A lysine stands out on this patch of the target, a DUF1643 domain-containing protein from an unclassified Campylobacter. Its long, greasy stem ends in a positive charge, so it offers a partner both nonpolar and polar contact. Our starting partner is a 65-residue minibinder. Every structure and binding effect described here comes from computation, and none has been measured in a lab.

Target sequence: MDNQIKQDAIFSKDRKYRYVLTRIWDESKPMVAFVGLNPSIADENTTDKTISRCTNLAKFWGYGGFYMLNLFAMVSMCPTIICTADDPIGNENDQFIIEYSDKVDKVICMWGDKGRFNERGAQVYKMLKNKYCLKLNKSGEPSHTRGLGGNPEPIKF

Starting binder: QIEKPKPPANYASMSLDDQIAWTREMIAKTRRQLVEYGEDNPELIQILDFLKSTLDDLEEFKAAQ

Predicted complex (target, then binder):
């Protein structure tokens, strides 16, 4: 029987930004981190498709939980908000990316081609130490999990 | 002054076809602004690239249905 131990998120005070989403099901196992483009609408009691996919991959690789981090921390129902907002990143986002990426066995980058916006993918790439992707796009950006079947192993990024 | 795309309040409840259509309109609007404000405007170029990538994602998702 599969038990979720922790489902948590760190938001800015005004809740415009989600800096970290946490899922833990086995505290005896190591953690992995994922770095996506931006937070989708996911709550602590339901799972969107990306969070469900990340859960299954992390379990398959032998991890006990994950952190979800993002290039842009602004919460939106429309991804286009990233290219129209004055501050799509959030002023604490870099601090959380560095802190939580240092806590994990591997960092899996999956932000897609839109990570080129404002050179943000390149900025975060320089912050991360032990970084991987599932597939490298022709653009040089790490692929999103959508459209990737099976259980790919992380490759060095 | 540059006019950035403003997502409709109901974007997430729109059909996939309507999301595609809105995204195409924003691409067209951004291209018209590039003609007006200069085709090398770096902010407009980045917005256009973002919108094009978004359109590609939506069309790929539609084709997989």

That lysine is the target's K114. Near it lie F117, N118 and R146, all in loops, and a short helical stretch from P79 to T84, preceded by M77 and C78. The binder reaches this surface with its N-terminal loop, W22 from its first helix, and one face of its second helix. Residues numbered above 65 always belong to the target, and mutations are always in the binder. Each trial modifies the incumbent, the best design so far, and is compared with it.

## Trial 1: K4S

K4S is predicted to diminish binding. In the starting design, K4 of the binder's N-terminal loop rests against the target's T84. Serine is much shorter and uncharged, so it may be unable to replace that contact. The variant cannot be placed on the target with confidence, which leaves this explanation a guess. K4 stays.

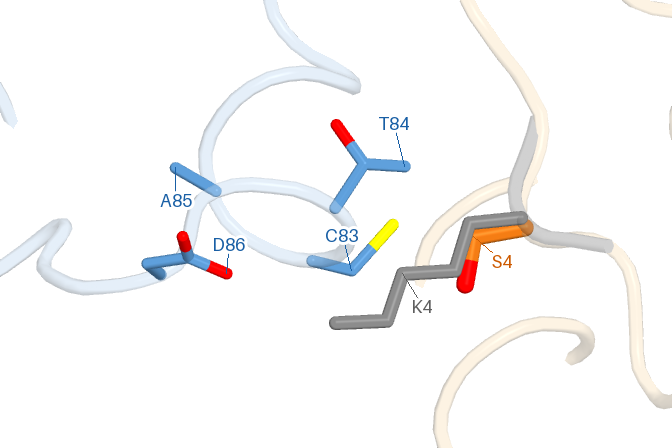
K4S beside target residues C83, T84, A85 and D86, with the old side chain in gray, the new one in orange and the target's residues in blue. Throughout, dashed lines are the polar contacts of just the one model drawn; some don't hold up in repeat predictions, and the text doesn't count them.

## Trial 2: F50Q

With F50Q, the predicted effect is strongly negative. F50 projects from the binder's second helix into the middle of the site, touching the target's P79, I82, C83, K114 and F117. A flat, nonpolar ring suits these largely greasy neighbors, whereas glutamine brings an amide that needs hydrogen bond partners. No reliable binding arrangement emerges, and the mutation is dropped.

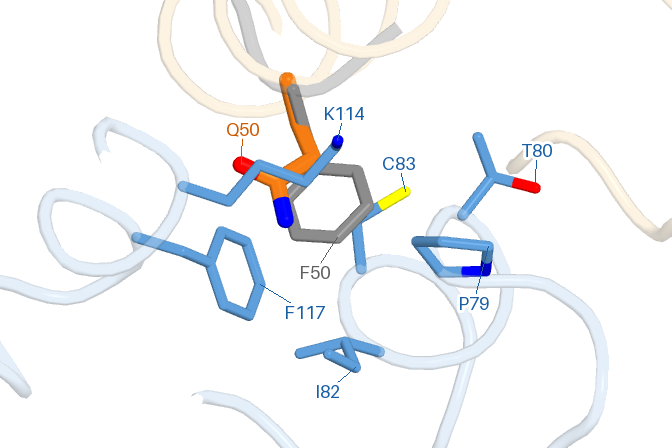
F50Q among the target's P79, T80, I82, C83, K114 and F117.

## Trial 3: P7F

P7F comes out behind in the prediction. The binder's P7 sits in the N-terminal loop, against the target's C78. Phenylalanine offers more nonpolar surface, but its large, rigid ring may fit poorly in the space available. The variant's position on the target is too uncertain to confirm that, and the incumbent keeps its proline.

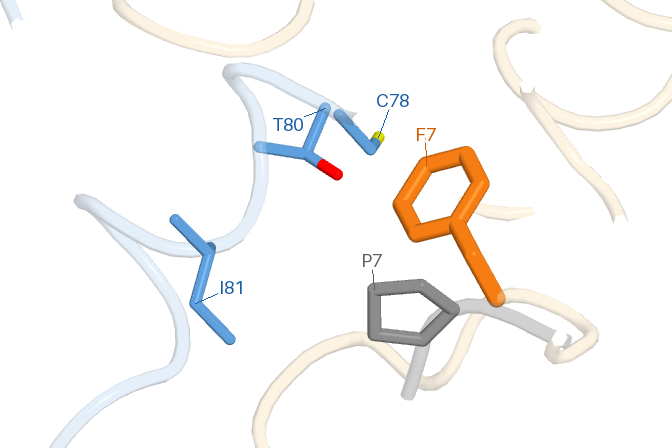
P7F next to C78, T80 and I81 of the target.

## Trial 4: I47F/F50M

The pair I47F/F50M is predicted to be highly damaging. Both positions lie on the second helix, where I47 touches the target's C83 and F50 fills the center of the site. The replacements remain hydrophobic, yet they yield no trustworthy model of the complex, which suggests that shape matters as well as greasiness. Neither mutation can be blamed individually, and both are discarded.

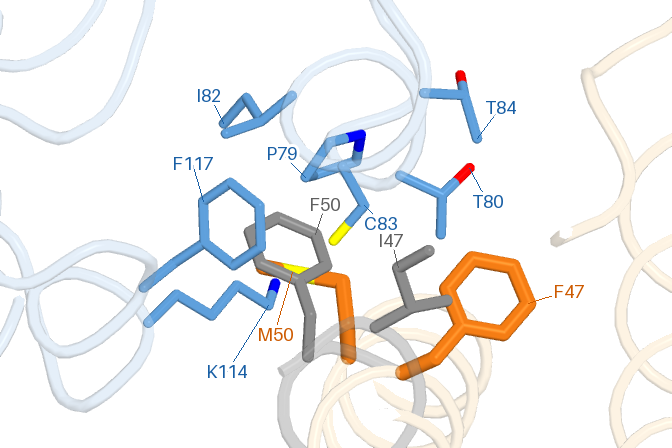
I47F/F50M with target residues P79, T80, I82, C83, T84, K114 and F117.

## Trial 5: E59R

E59R is predicted to boost binding. Position 59 is on the second helix, and neither the glutamate nor the arginine holds a consistent contact with the target. The changes appear elsewhere: the binder's F50 now also meets the target's T80, and its F61 reaches the target's R146.

Reversing a charge could alter interactions within the binder and shift how the helix sits, but the contacts do not establish a cause. The E59R design becomes the incumbent.

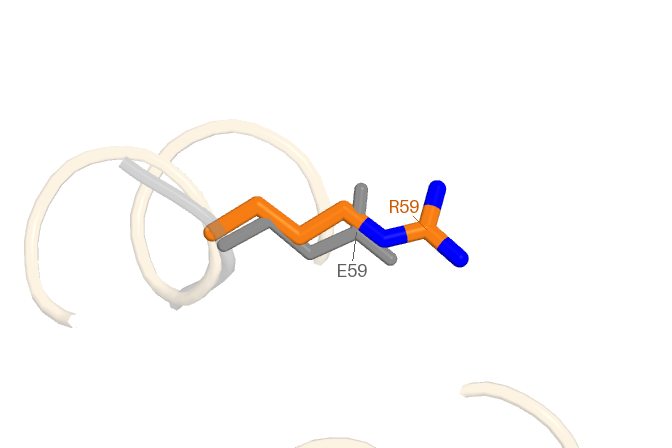
E59R, with no target residue near enough to be drawn.

## Trial 6: F50K

F50K ranks far lower than the new incumbent. The binder's phenylalanine was touching P79, T80, I82, C83, K114 and F117 on the target. Lysine would put a positive charge into this mostly nonpolar setting, close to the target's own K114. Lost ring contacts and a poorly accommodated charge are plausible reasons why the prediction finds no dependable fit. F50 is retained.

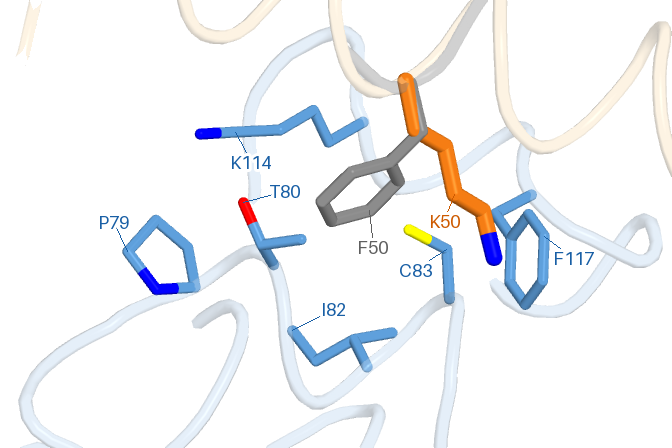
F50K, laid onto the earlier design's pose, amid the target's P79, T80, I82, C83, K114 and F117.

## Trial 7: F50Q

F50Q, now tried alongside R59, is again predicted to diminish binding sharply. As before, the ring's contacts with the target, from P79 across to F117, give way to an uncertain placement. Since neutral glutamine and charged lysine both fare badly, the common problem is probably the loss of a broad hydrophobic surface. The incumbent stands.

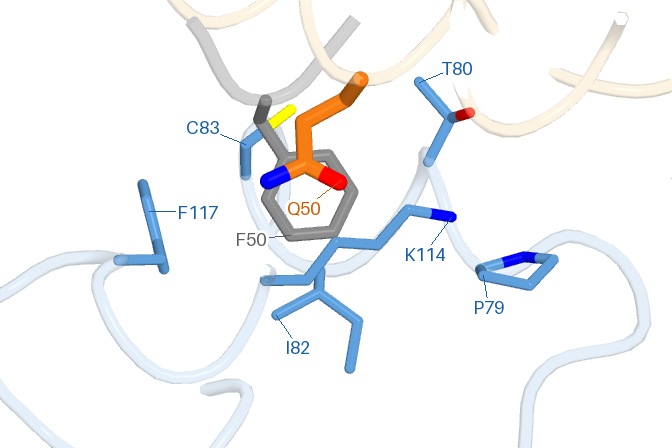
F50Q in the R59 background, surrounded by target residues P79, T80, I82, C83, K114 and F117.

## Trial 8: K4M/L51H

K4M/L51H comes out far behind in the prediction. In the incumbent, K4 lies against the target's T84, while L51 on the second helix only grazes the target's T80. Methionine keeps much of lysine's length without its charge, and histidine puts a polar ring next to F50. Either could be disruptive, and with no convincing bound structure their effects cannot be separated. Neither is kept.

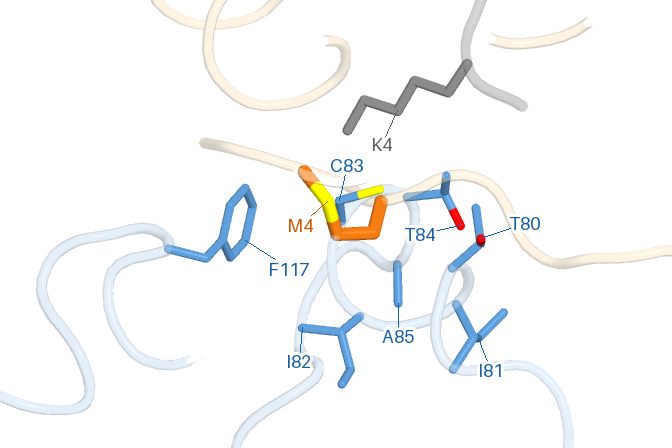
The K4M mutation of K4M/L51H, laid onto the earlier design's pose, near the target's T80, I81, I82, C83, T84, A85 and F117.

## Trial 9: K4Q

For K4Q, the predicted effect is negative. Glutamine still touches the target's T84, as lysine did. Elsewhere, however, the binder's P7 loses contact with the target's T80, and the binder's T54 loses its hydrogen bond to K114.

Touching T84 is evidently not enough. Serine, methionine and glutamine all lack lysine's positive charge, so that charge may help position the loop, although no salt bridge from K4 to the target is seen. The lysine remains.

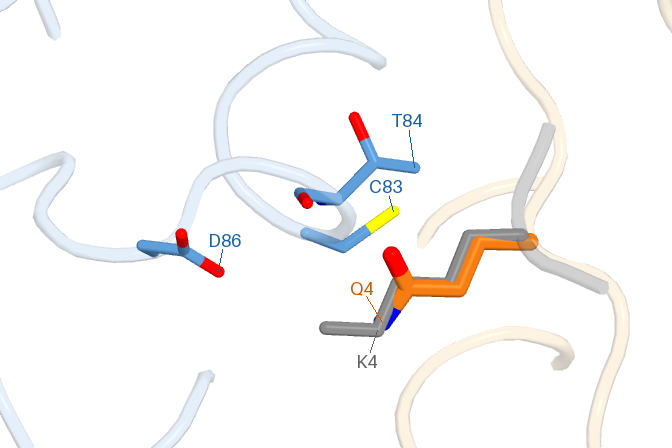
K4Q alongside the target's C83, T84 and D86.

## Trial 10: Y11F

Y11F is predicted to be very damaging. The mutation removes only a hydroxyl group from this binder loop residue, and the ring still lies against the target's C78. Yet the binder's P5 and P7 both lose their contact with the target's T80.

One possibility is that the hydroxyl helps hold the loop in shape, though the contacts do not show it doing so. Even a conservative substitution can carry a large predicted cost, and Y11 stays.

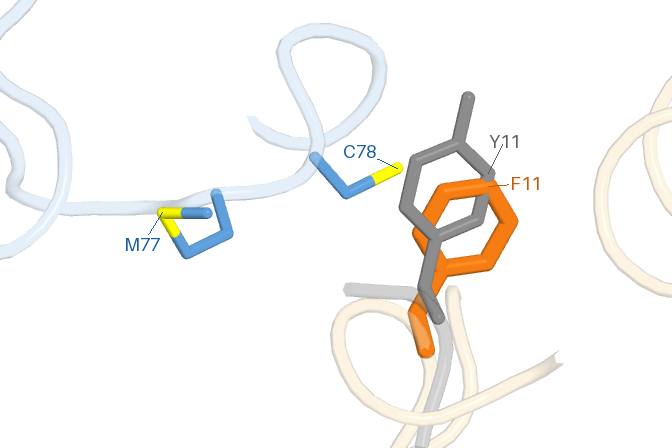
Y11F beside M77 and C78 of the target.

## Trial 11: Q46L

Q46L ranks lower. On the second helix, Q46 touches the target's F117 and N118 and forms hydrogen bonds with N118, including to its backbone. Leucine preserves the F117 contact but has no polar group for those bonds. The binder's P7 also comes away from the target's T80 and I81, and the bond between T54 and the target's K114 disappears.

This edge of the site seems to suit an amide that can lie against a ring while bonding to its neighbor. Q46 is kept.

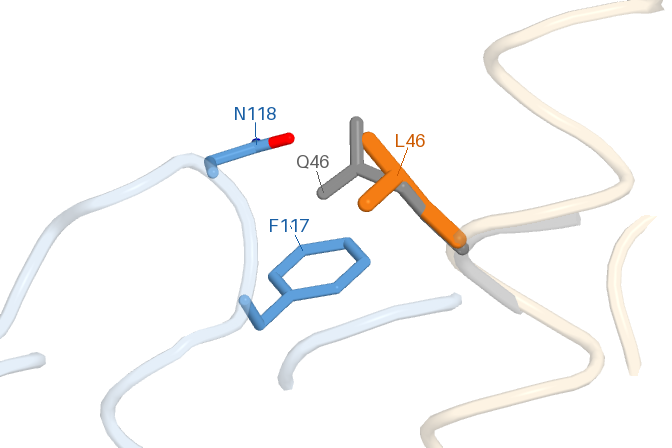
Q46L facing the target's F117 and N118.

## Trial 12: A12G/S53A

A12G/S53A comes out ahead in the prediction. Both mutations shrink a side chain. In the loop, A12 rested on the target's M77, which G12 only brushes. On the second helix, S53 met the target's K114, while A53 makes just glancing contact with D113 and K114.

The binder's W22 gains contact with the target's C78, and F61 with H144. Meanwhile P7 loses I81, Q46 loses its bond to the N118 backbone, and D57 loses its salt bridge to R146. Alanine favors helices and glycine frees up loops, so either might help, but this mixed exchange does not explain the gain. Both mutations join the incumbent.

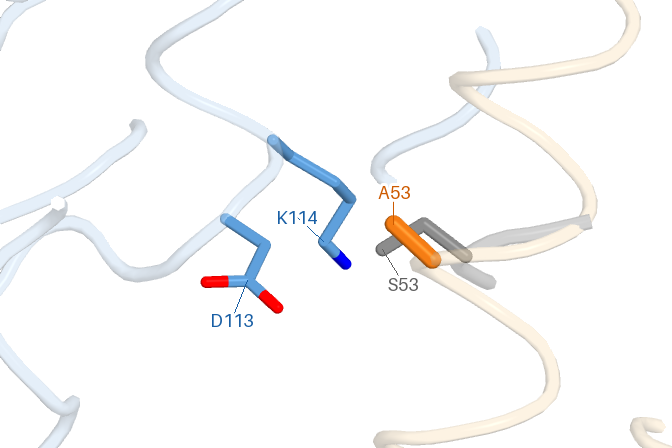
The S53A mutation of A12G/S53A, near target residues D113 and K114.

## Trial 13: P7N

P7N is predicted to diminish binding. Asparagine keeps proline's contacts with the target's C78 and T80 and adds a hydrogen bond to T80. The binder's Y11 also gains contact with P79, and Q46 trades its other bond to N118 for one to that residue's backbone. However, the binder's P5 and F50 both lose contact with T80.

A new hydrogen bond need not be a net gain, since polar groups must give up water to form it. Nonpolar contact may serve better here, and the mutation is set aside.

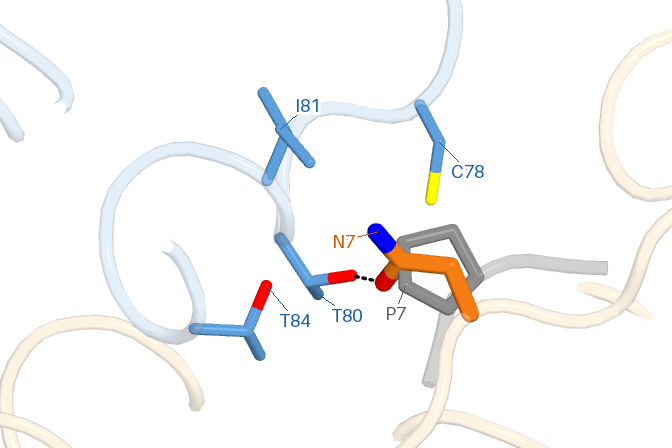
P7N with the target's C78, T80, I81 and T84.

## Trial 14: P7I

P7I is predicted to be advantageous. Isoleucine keeps the contacts with the target's C78 and T80 and extends to I81. The binder's A53 also settles against K114, while D57 loses a hydrogen bond to the target's H144 and F61 loses contact with the same residue.

Taken with phenylalanine and asparagine, this suggests that position 7 suits a medium-sized aliphatic side chain, able to reach I81 without the bulk of an aromatic ring. I7 is carried forward.

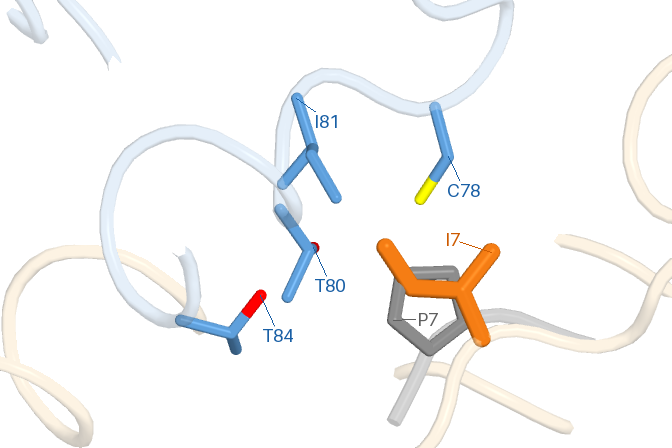
P7I against target residues C78, T80, I81 and T84.

## Trial 15: T54Q

T54Q is predicted to be tolerated, ranking about level with the incumbent. Glutamine preserves threonine's hydrogen bond from the second helix to the target's K114, and its longer side chain also touches P79. The binder's Q46 regains its bond to the N118 backbone, and D57 its salt bridge to R146. These additions bring no clear predicted benefit, so the incumbent keeps T54.

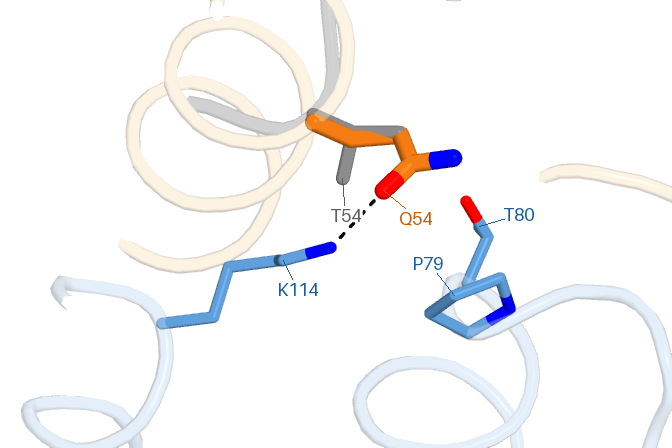
T54Q near the target's P79, T80 and K114.

## Trial 16: T54Q/F61E

T54Q/F61E ranks higher. Q54 again bonds to the target's K114 and touches P79. Farther along the helix, E61 lies against the target's R146, as F61 did. The binder's D57 gains both close contact and a salt bridge with R146, and Q46 recovers its bond to the N118 backbone. W22 loses contact with the target's C78, and A53 with K114.

Because T54Q alone made little difference, the gain points to F61E, at least in the presence of Q54. A negative charge plausibly complements R146, although E61 itself shows no salt bridge. Both mutations are kept.

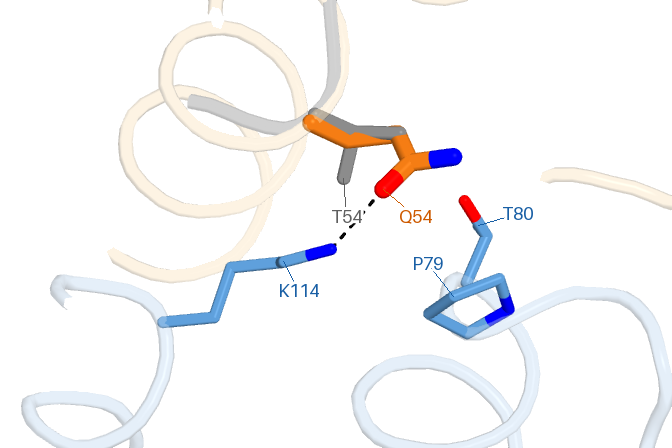
The T54Q mutation of T54Q/F61E, with the target's P79, T80 and K114.

## What the target wants

The best design overall carries P7I/A12G/S53A/T54Q/E59R/F61E. It ranks far above the starting binder in the prediction, and its interface is modelled with confidence.

Final binder: QIEKPKIPANYGSMSLDDQIAWTREMIAKTRRQLVEYGEDNPELIQILDFLKAQLDDLREEKAAQ

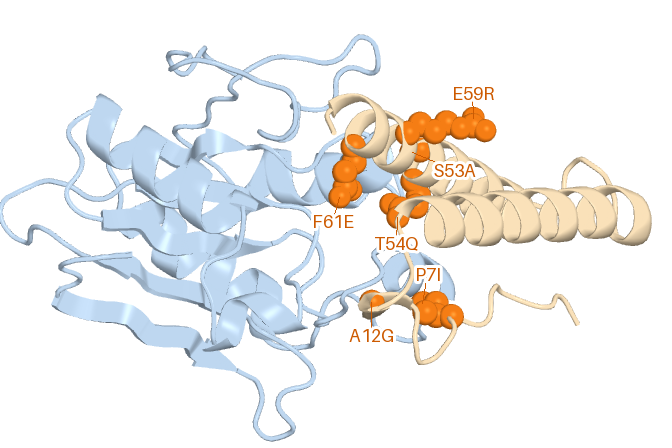
The whole final complex, with the target in pale blue, the binder in pale orange and the side chains that differ from the start as orange spheres.

Above all, the predictions favor phenylalanine at binder position 50, spanning the target's P79, T80, I82, C83, K114 and F117. The binder's I47 and W22 support it by touching C83 and T80. In the N-terminal loop, the preference is for lysine at 4 against the target's T84, isoleucine at 7 across C78, T80 and I81, and tyrosine at 11 beside M77 and C78.

Around this core, the predictions favor polar partners: glutamine at 46 for the target's N118, threonine or glutamine at 54 for K114, and acidic residues at 57 and 61 facing the basic patch of K114 and R146. Arginine at 59 and the small pair G12 and A53 are also favored, for reasons the contacts leave unclear.

They disfavor polar or charged residues at 50, an aromatic ring or an amide at 7, and leucine at 46, along with removing the charge at 4 or the hydroxyl at 11.